The target is an RNA polymerase sigma factor (Sigma-70 family) from an unclassified Enterococcus, possibly a single domain of it.

Target sequence: MVLDESIIAALVAKDYNGLELLIDKYGLTILKTIHQILNRSEERSYQQEVENEVFYTIWKKSATYKPELAQFNTWILMITKNTAIDFKRKIIRNQKFQSVATLPEIRKESFPLEKEQFLDLLAILTFEDQLIFLKRYFYQEKIEDIAKDLALTNETVYNRLSRGRKKLKKELSNHE

Starting minibinder sequence: MRRFFFSSFLLSFFLSFLQDAIKDGEDPVGVALALIHFILKNVDSEDAEDVFSFLFSEVREVTGSDDDEIERRYRRLFRR

Modelled complex:
Amino acid sequence: MVLDESIIAALVAKDYNGLELLIDKYGLTILKTIHQILNRSEERSYQQEVENEVFYTIWKKSATYKPELAQFNTWILMITKNTAIDFKRKIIRNQKFQSVATLPEIRKESFPLEKEQFLDLLAILTFEDQLIFLKRYFYQEKIEDIAKDLALTNETVYNRLSRGRKKLKKELSNHE
Amino acid sequence: MRRFFFSSFLLSFFLSFLQDAIKDGEDPVGVALALIHFILKNVDSEDAEDVFSFLFSEVREVTGSDDDEIERRYRRLFRR
């Protein structure tokens, strides 16, 4: 198992071996996150472009990573999510041309769709609370950032997360 | 690679959920075991033992509970 510190050191040194190590350890995590965000058929043709942008961003920003503030996997997920969401916004606004004549069929069996599993877990919550849970637990956003994004107080976000966790624990527990 | 992706991504989710439960004064072992049970229902049977062993060790490390206590609680929560 390759240590994150070794990957980070190689990336900071601009050693291409750092990218190979990153892909080996975190490549599927990055790809799955991109596919879950760019999940519409018209968005699939952009998945590779987003993948390239994510790897480039991690390469470029590796020296700014601070392990005292976040785990490396959390930092990678934040970059991946933000990049994919930015592209999704651009795709929605720009409808000049379809980029491909034929899109590949979406294949669910290549990896369990963690998004679908996560959404199944969240199904007992309101749509608004599901969004808060996705931001907090899937995308690893800070409570204050979620609050700003959704125009809620930090206390409101915290309370909705707390109540939702209790509902989920009860739903998952064997006391039916 | 799939097992690695599964461990790193789900671990971050698992730990964040567990940390919030601890901070809120919830039952962190109970929360963790409910999540493990859900995850195991959604992985292939050939991966289940490896996934369980990995997540179980993370529960032990995060909560400080011993293996016998965690296993006893799992059986109690998900009695067949």
């Amino acid at each position: 198992m390759v240590l994150d510190e070794s990957i980070i050191a190689a990336l900071v040194a601009k050693d291409y071996n750092g990218l190979e190590l990153l892909i080996d350890k975190y490549g599927l995590t990055i790809l799955k996150t991109i596919h879950q965000i760019l999940n519409r058929s018209e968005e699939r043709s952009y998945q590779q472009e987003v993948e390239n942008e994510v790897f480039y961003t991690i390469w470029k920003k590796s020296a700014t990573y601070k392990p005292e503030l976040a785990q490396f996997n959390t930092w990678i997920l934040m970059i991946t999510k933000n990049t994919a969401i930015d592209f999704k916004r651009k795709i929605i606004r720009n409808q000049k041309f379809q980029s491909v004549a034929t899109l590949p069929e979406i294949r669910k069996e290549s990896f369990p769709l963690e998004k679908e599993q996560f959404l199944d877990l969240l199904a007992i919550l309101t749509f608004e609370d599901q969004l808060i849970f996705l931001k907090r637990y899937f995308y690893q956003e800070k409570i204050e950032d979620i609050a700003k994004d959704l125009a809620l107080t930090n206390e409101t976000v915290y309370n909705r997360l707390s109540r939702g966790r209790k509902k989920l624990k009860k739903e998952l527990s064997n006391h039916e | 690679m799939r097992r690695f992706f599964f461990s790193s991504f789900l671990l971050s989710f698992f730990l964040s959920f567990l940390q919030d439960a601890i901070k809120d004064g919830e039952d962190p072992v109970g929360v963790a075991l409910a999540l493990i049970h859900f995850i195991l229902k959604n992985v292939d049977s050939e991966d289940a033992e490896d996934v369980f062993s990995f997540l179980f060790s993370e529960v032990r490390e995060v909560t400080g509970s011993d293996d016998d206590e965690i296993e006893r609680r799992y059986r109690r929560l998900f009695r067949r």

However plausible, all structures and binding effects here are computed, not measured.

Problem: The starting binder has no reliable pose, so its L10 and D20 have no known partners. Does predicted binding go down after L10I+D20S?

Solution: Yes, it goes down. The pose remains uncertain, leaving no contacts to explain why.

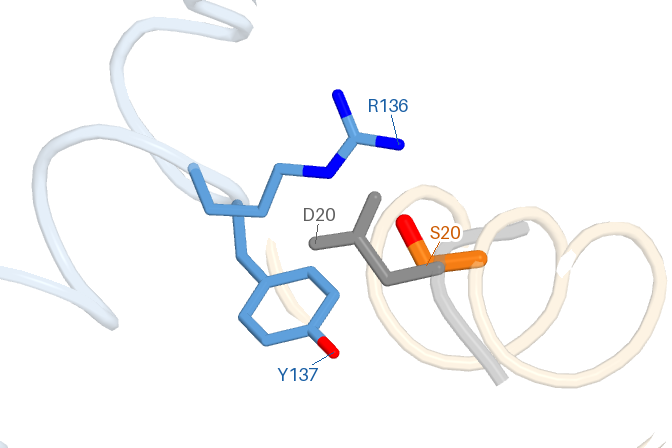
D20S near target R136 and Y137, with the old side chain gray, the new one orange and target residues blue. In every panel, a dashed line is a polar contact in that particular model; the text goes by what most predictions agree on, which may be fewer bonds.

Problem: The binder's F5, D20 and N42 likewise lack defined contacts. Should F5W+D20W+N42Q be considered a gain-of-binding variant?

Solution: No, it is predicted to lose binding. Again no dependable pose emerges, and the starting design remains the parent sequence, the one each step builds on.

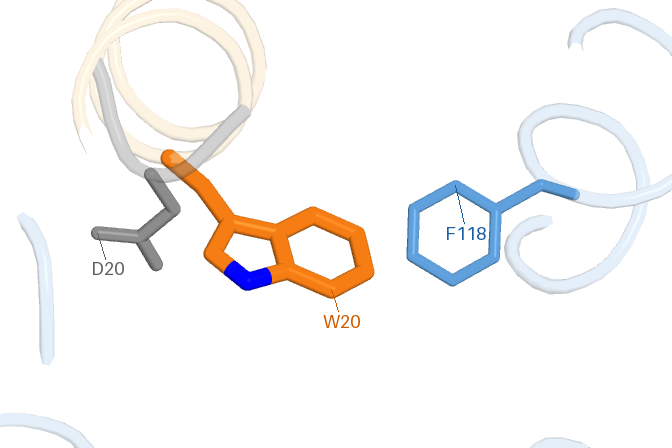
D20W near target F118.

Problem: F9 and K23, in the binder's first helix, have no established partners either. Where does F9N+K23E land relative to the parent sequence?

Solution: Above it in predicted binding, and both substitutions are kept. A pose appears, with N9 grazing target E114 and F138, and E23 grazing target Y158. Such light contacts explain little, though an acid may suit the nearby basic target residues better than lysine.

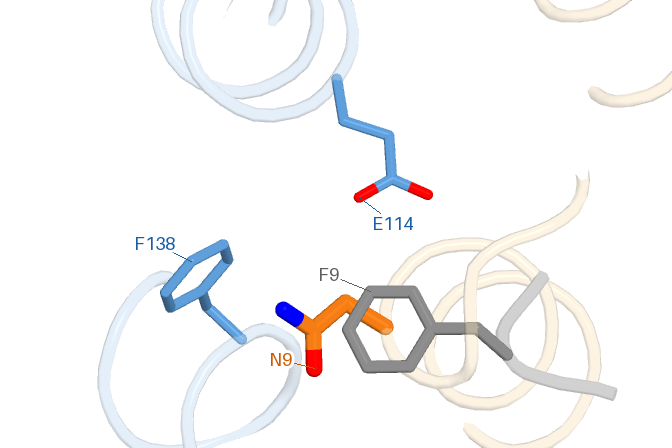
F9N near target E114 and F138.

Problem: Binder F13 packs against target F118, L121 and Y137, while R80 makes no lasting contact. Is predicted binding lower or higher after F13Y+R80E?

Solution: Lower, and the pose becomes uncertain. A hydroxyl may fit poorly in this hydrophobic patch, though the charge reversal could also matter.

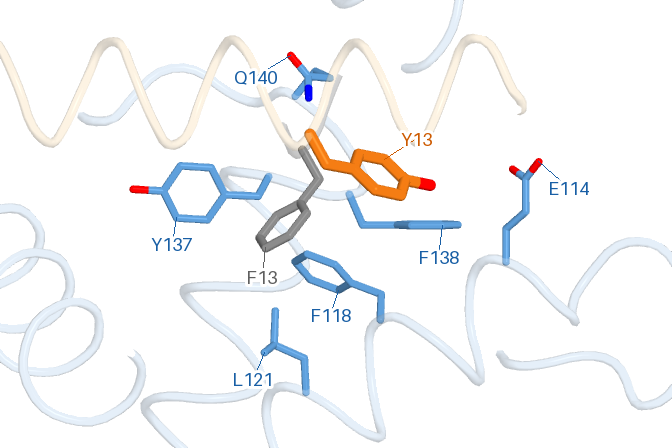
F13Y among target F118, L121 and Y137.

Problem: Binder L10 has no stable partner, while D24 hydrogen-bonds to target Y158 and S162 and forms a salt bridge with R165. Weaker or stronger: the binder with L10S+D24N?

Solution: Neither, by prediction, so the parent sequence stays. In a shifted pose, S10 brushes target F111 and L113, and N24 only skims Y158 and R165. Binder D20 now pairs with target R165 and binder E26 with target S162, perhaps compensating.

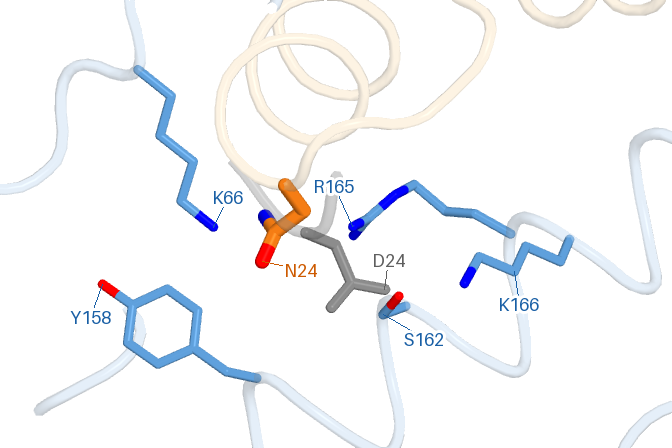
D24N near target Y158, S162 and R165.

Problem: Binder D20 forms a salt bridge with target R136 and a hydrogen bond with Y137. E61, in the third helix, pairs with target K81. Should we worry that D20L+E61Q might wreck binding?

Solution: Yes, binding is predicted to worsen sharply. No reliable pose survives, plausibly because both salt bridges disappear and leucine cannot hydrogen-bond through its side chain.

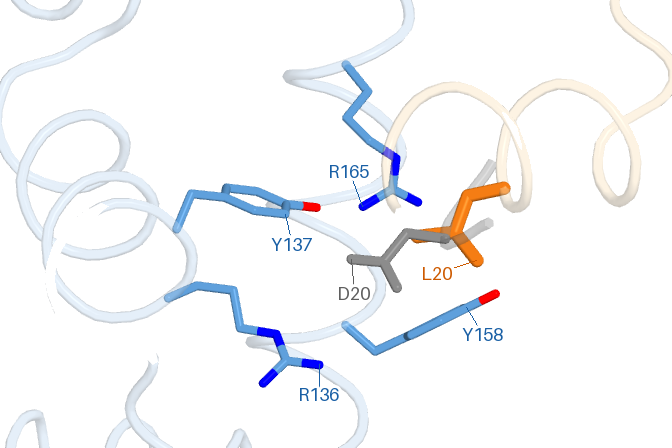
D20L near target R136, Y137 and R165.

Problem: In the binder's first helix, L11 rests on target I85, S12 grazes target Q140, and I22 has no regular contact. Does predicted binding go down after L11Y+S12L+I22K?

Solution: No, it rises greatly, and all three are carried forward. The pose shifts: Y11 still meets target I85, L12 packs against K81, I85 and Q140, and K22 stays unengaged. The added nonpolar surface at 12 is a plausible contributor, but it is not tested alone.

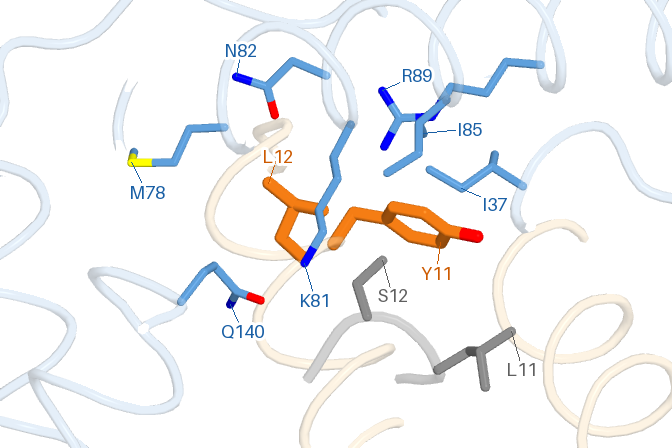
S12L and L11Y near target K81, I85 and Q140.

Problem: Binder F4, in the opening loop, lies against target Q117, and E58 brushes target K88 and I92. Is F4K+E58I a gain-of-binding variant?

Solution: No, it loses predicted binding. Neither new residue holds a contact, and the binder moves, pulling Y11 off target I85 and L12 off target K81. That lost packing may account for the drop.

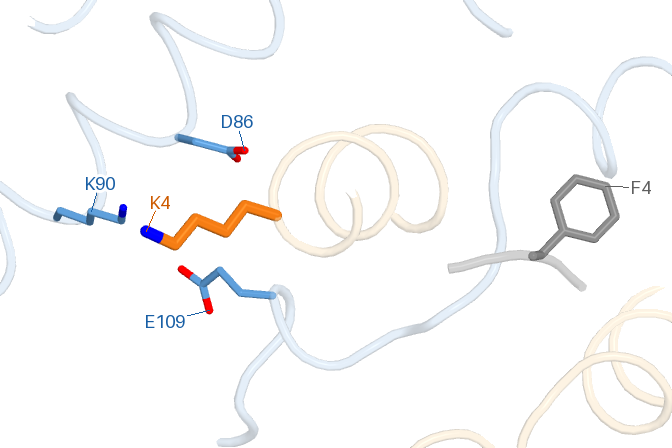
F4K near target D86, K90 and E109.

Problem: Binder L12 packs against target K81, I85 and Q140, and E61 now has a salt bridge to target R40. Where does L12F+E61S land?

Solution: On par in predicted binding, and it is not kept. F12 reaches target T33, Q36, I37, K81 and Q140, while S61 hydrogen-bonds to N39. There seems to be room for a ring at 12, and this salt bridge appears replaceable.

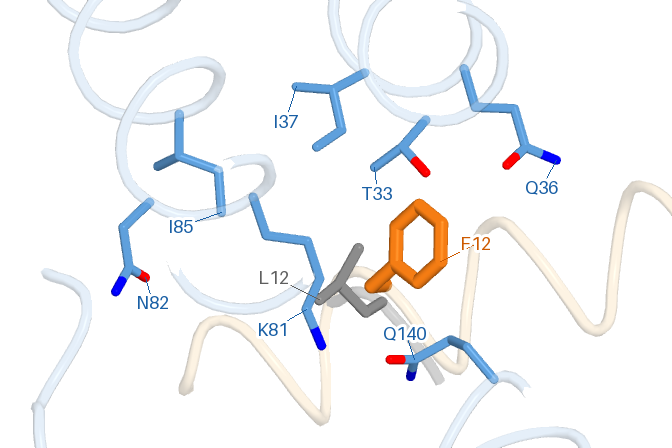
L12F among target Q36, I37, K81 and Q140.

Problem: Binder S16 sits against target Y137 and hydrogen-bonds to Q140, while E58 lightly touches target K88 and I92. Is predicted binding lower or higher after S16I+E58K?

Solution: Much lower, with no trustworthy pose. Isoleucine may crowd a snug polar site, and lysine at 58 may be repelled by target K88.

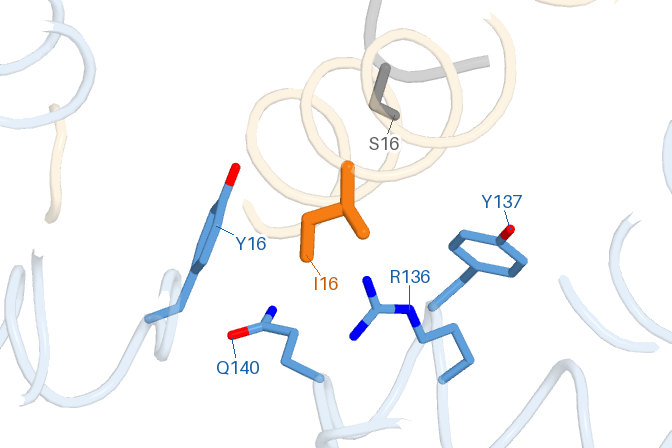
S16I near target Y137 and Q140.

Problem: Binder F6 leans on target P104, and L35, in the second helix, just reaches target L172. Weaker or stronger: the binder with F6N+L35F?

Solution: Neither, in the model, so the parent sequence stands. N6 grazes target E114 and F35 packs against L172. The pose shifts, exchanging contacts with target I85 and K81 for others with Q117, L121 and Q36, apparently an even trade.

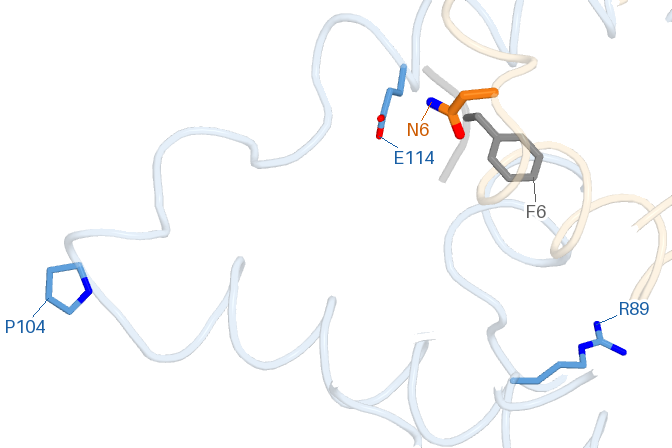
F6N near target P104 and E114.

Problem: Binder L12 covers target K81, I85 and Q140, whereas D50 scarcely meets target A101. Is there reason to fear L12S+D50A?

Solution: Yes, binding is predicted to worsen. S12 retains only target Q140, A50 has no lasting partner, and Y11 leaves target I85 as the pose moves. This supports a need for bulk at 12, although D50 changes too.

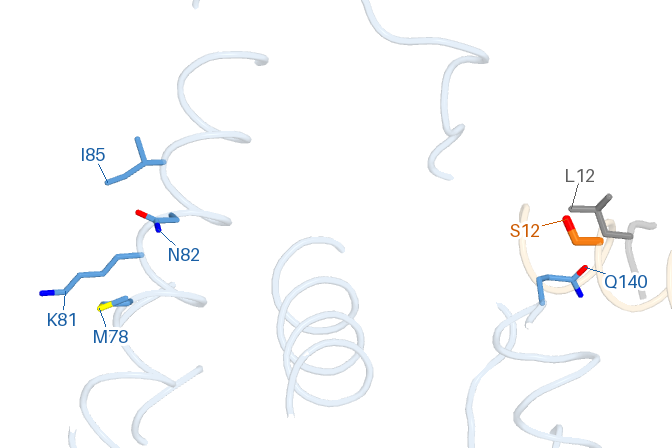
L12S near target K81, I85 and Q140.

Problem: Binder F13 occupies the patch of target F118, L121 and Y137, and D50 skims target A101. Does predicted binding go down after F13K+D50L?

Solution: Yes, steeply, and the pose is no longer dependable. Burying a charge in that patch is probably costly, consistent with the earlier setback involving the more polar Y13.

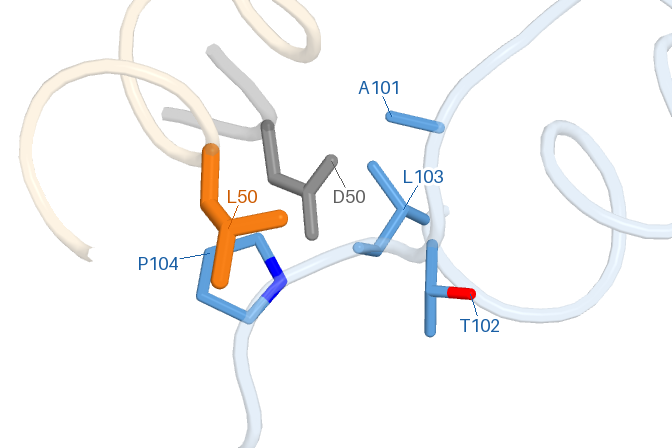
D50L near target A101, T102, L103 and P104.

Problem: Binder F5 packs against target R107 and E109, and V31, in the second helix, against target K169. Should F5Y+V31E count as a gain-of-binding variant?

Solution: Yes, it gains predicted binding and becomes the parent sequence. Y5 stays on target R107, while E31 keeps K169 and adds a salt bridge to R165. In the shifted pose, binder E26 also pairs with target K166. Charge matching along this basic helix likely helps, though Y5 may share the credit.

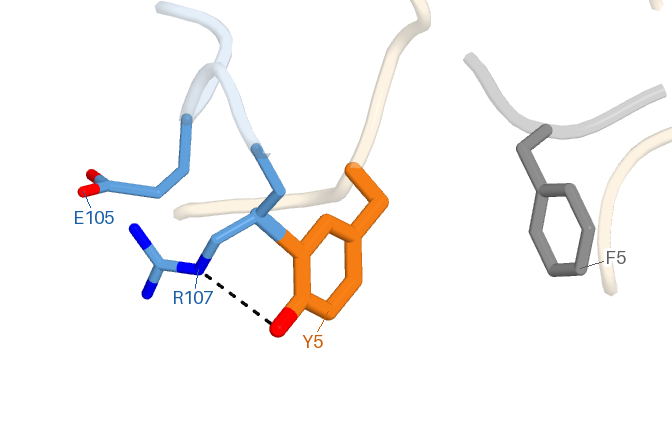
F5Y near target E105 and R107.

Problem: Binder L12 now touches target I37, K81 and Q140, and E58 forms salt bridges with target R40 and K88. Where does L12F+E58H land?

Solution: Below the parent sequence in predicted binding. The binder adopts a different pose, with F12 holding only target Q140 and H58 disengaged. Since F12 was tolerated earlier, losing the acid is the likelier cause, though the background differs.

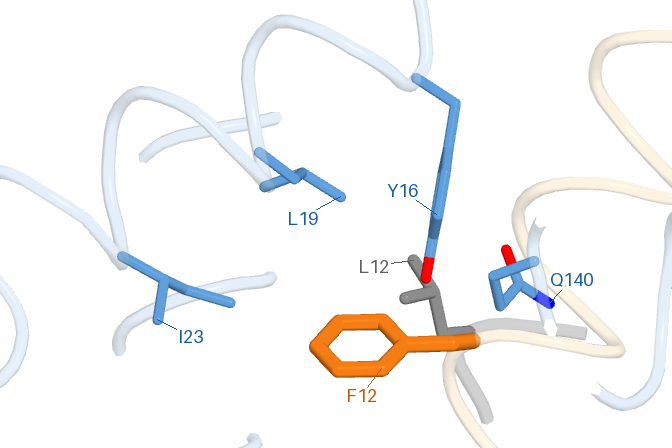
L12F near target Y16, L19, I23 and Q140.

Problem: Binder L15 rests against target I37, and D20 engages target R136 and Y137. Is predicted binding lower or higher after L15H+D20N?

Solution: Far lower. H15 loses target I37, and N20 keeps the hydrogen bond to Y137 but not the salt bridge to R136. Every step replacing D20 has fared worse, suggesting its charge matters, though none changes it alone.

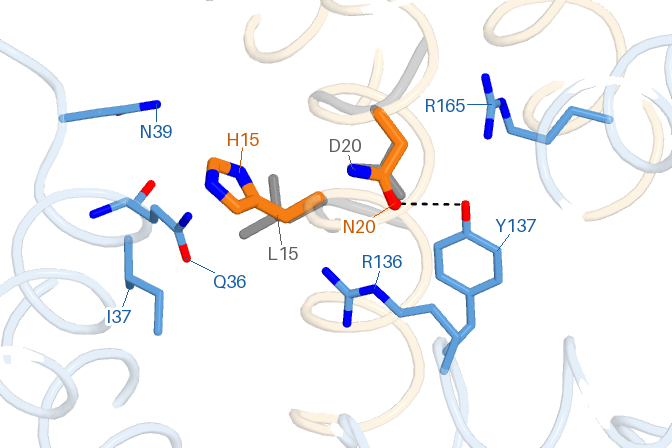
D20N and L15H near target I37, R136 and Y137.

Problem: Binder S16 hydrogen-bonds to target Q140 beside Y137, and L35 grazes target L121 and L172. Weaker or stronger: the binder with S16M+L35E?

Solution: Much weaker, by prediction. M16 packs against target R136, Y137 and Q140 without the hydrogen bond, and E35 presses a charge against L121. Binder L12 also loses target Q140. Crowding at 16 and an acid beside a hydrophobic residue could each hurt.

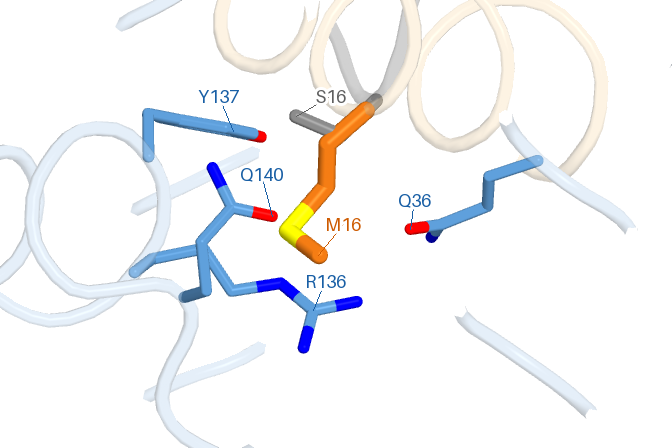
S16M near target R136, Y137 and Q140.

Problem: Binder F38, in the second helix, packs against target L121 and L172, while L77, in the fourth, brushes target S173 and H175. Should we worry about F38W+L77K?

Solution: No, it is expected to enhance binding, and both substitutions are kept. W38 adds target F111 to its partners, while K77 only skims S173. As the pose shifts, binder N9 and L10 settle on target L113 and F111. The larger ring probably helps draw this target loop into the interface.

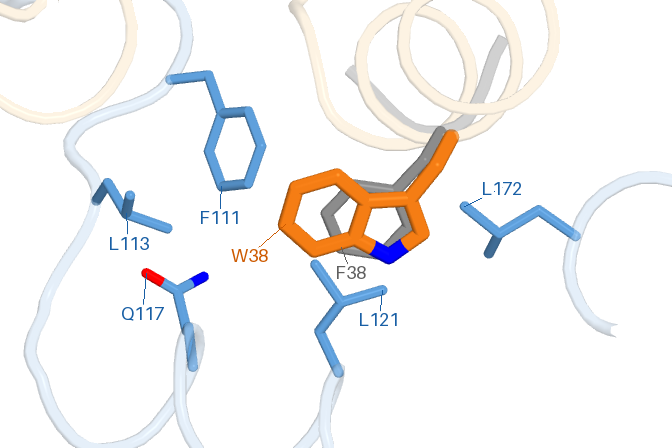
F38W among target F111, L121 and L172.

The best design overall carries F5Y+F9N+L11Y+S12L+I22K+K23E+V31E+F38W+L77K. It has a confidently modelled interface and far better predicted binding than the start.

Final sequence: MRRFYFSSNLYLFFLSFLQDAKEDGEDPVGEALALIHWILKNVDSEDAEDVFSFLFSEVREVTGSDDDEIERRYRRKFRR

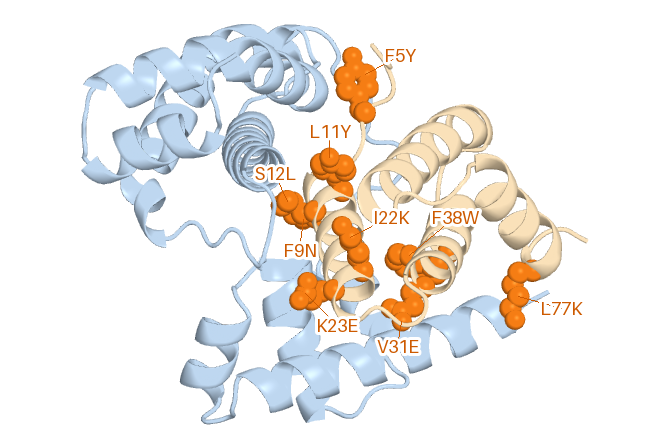
The final complex, with the target pale blue, the binder pale orange and side chains that differ from the start as orange spheres.

The predictions favor a hydrophobic center, with binder F13 against target L113, F118, L121 and Y137, and a large aromatic at binder 38 against target F111, L121 and L172. Bulky side chains at binder 11 and 12 cover target I85 and its surroundings, while small, polar S16 hydrogen-bonds to target Q140.

They also favor acids facing the target's basic residues. Binder D20 pairs with target R136, binder D24, E26, D27 and E31 face target R165, K166 and K169, and binder E58 pairs with target K81. Of these, D20 and E58 are never replaced without a predicted loss, whereas D24 appears more forgiving.

Because substitutions always come in groups, the warnings are inferences: the predictions disfavor added polarity at binder 13 or 15, a small residue at 12, a bulky one at 16, an acid at 35, and removing the negative charge at 20 or 58.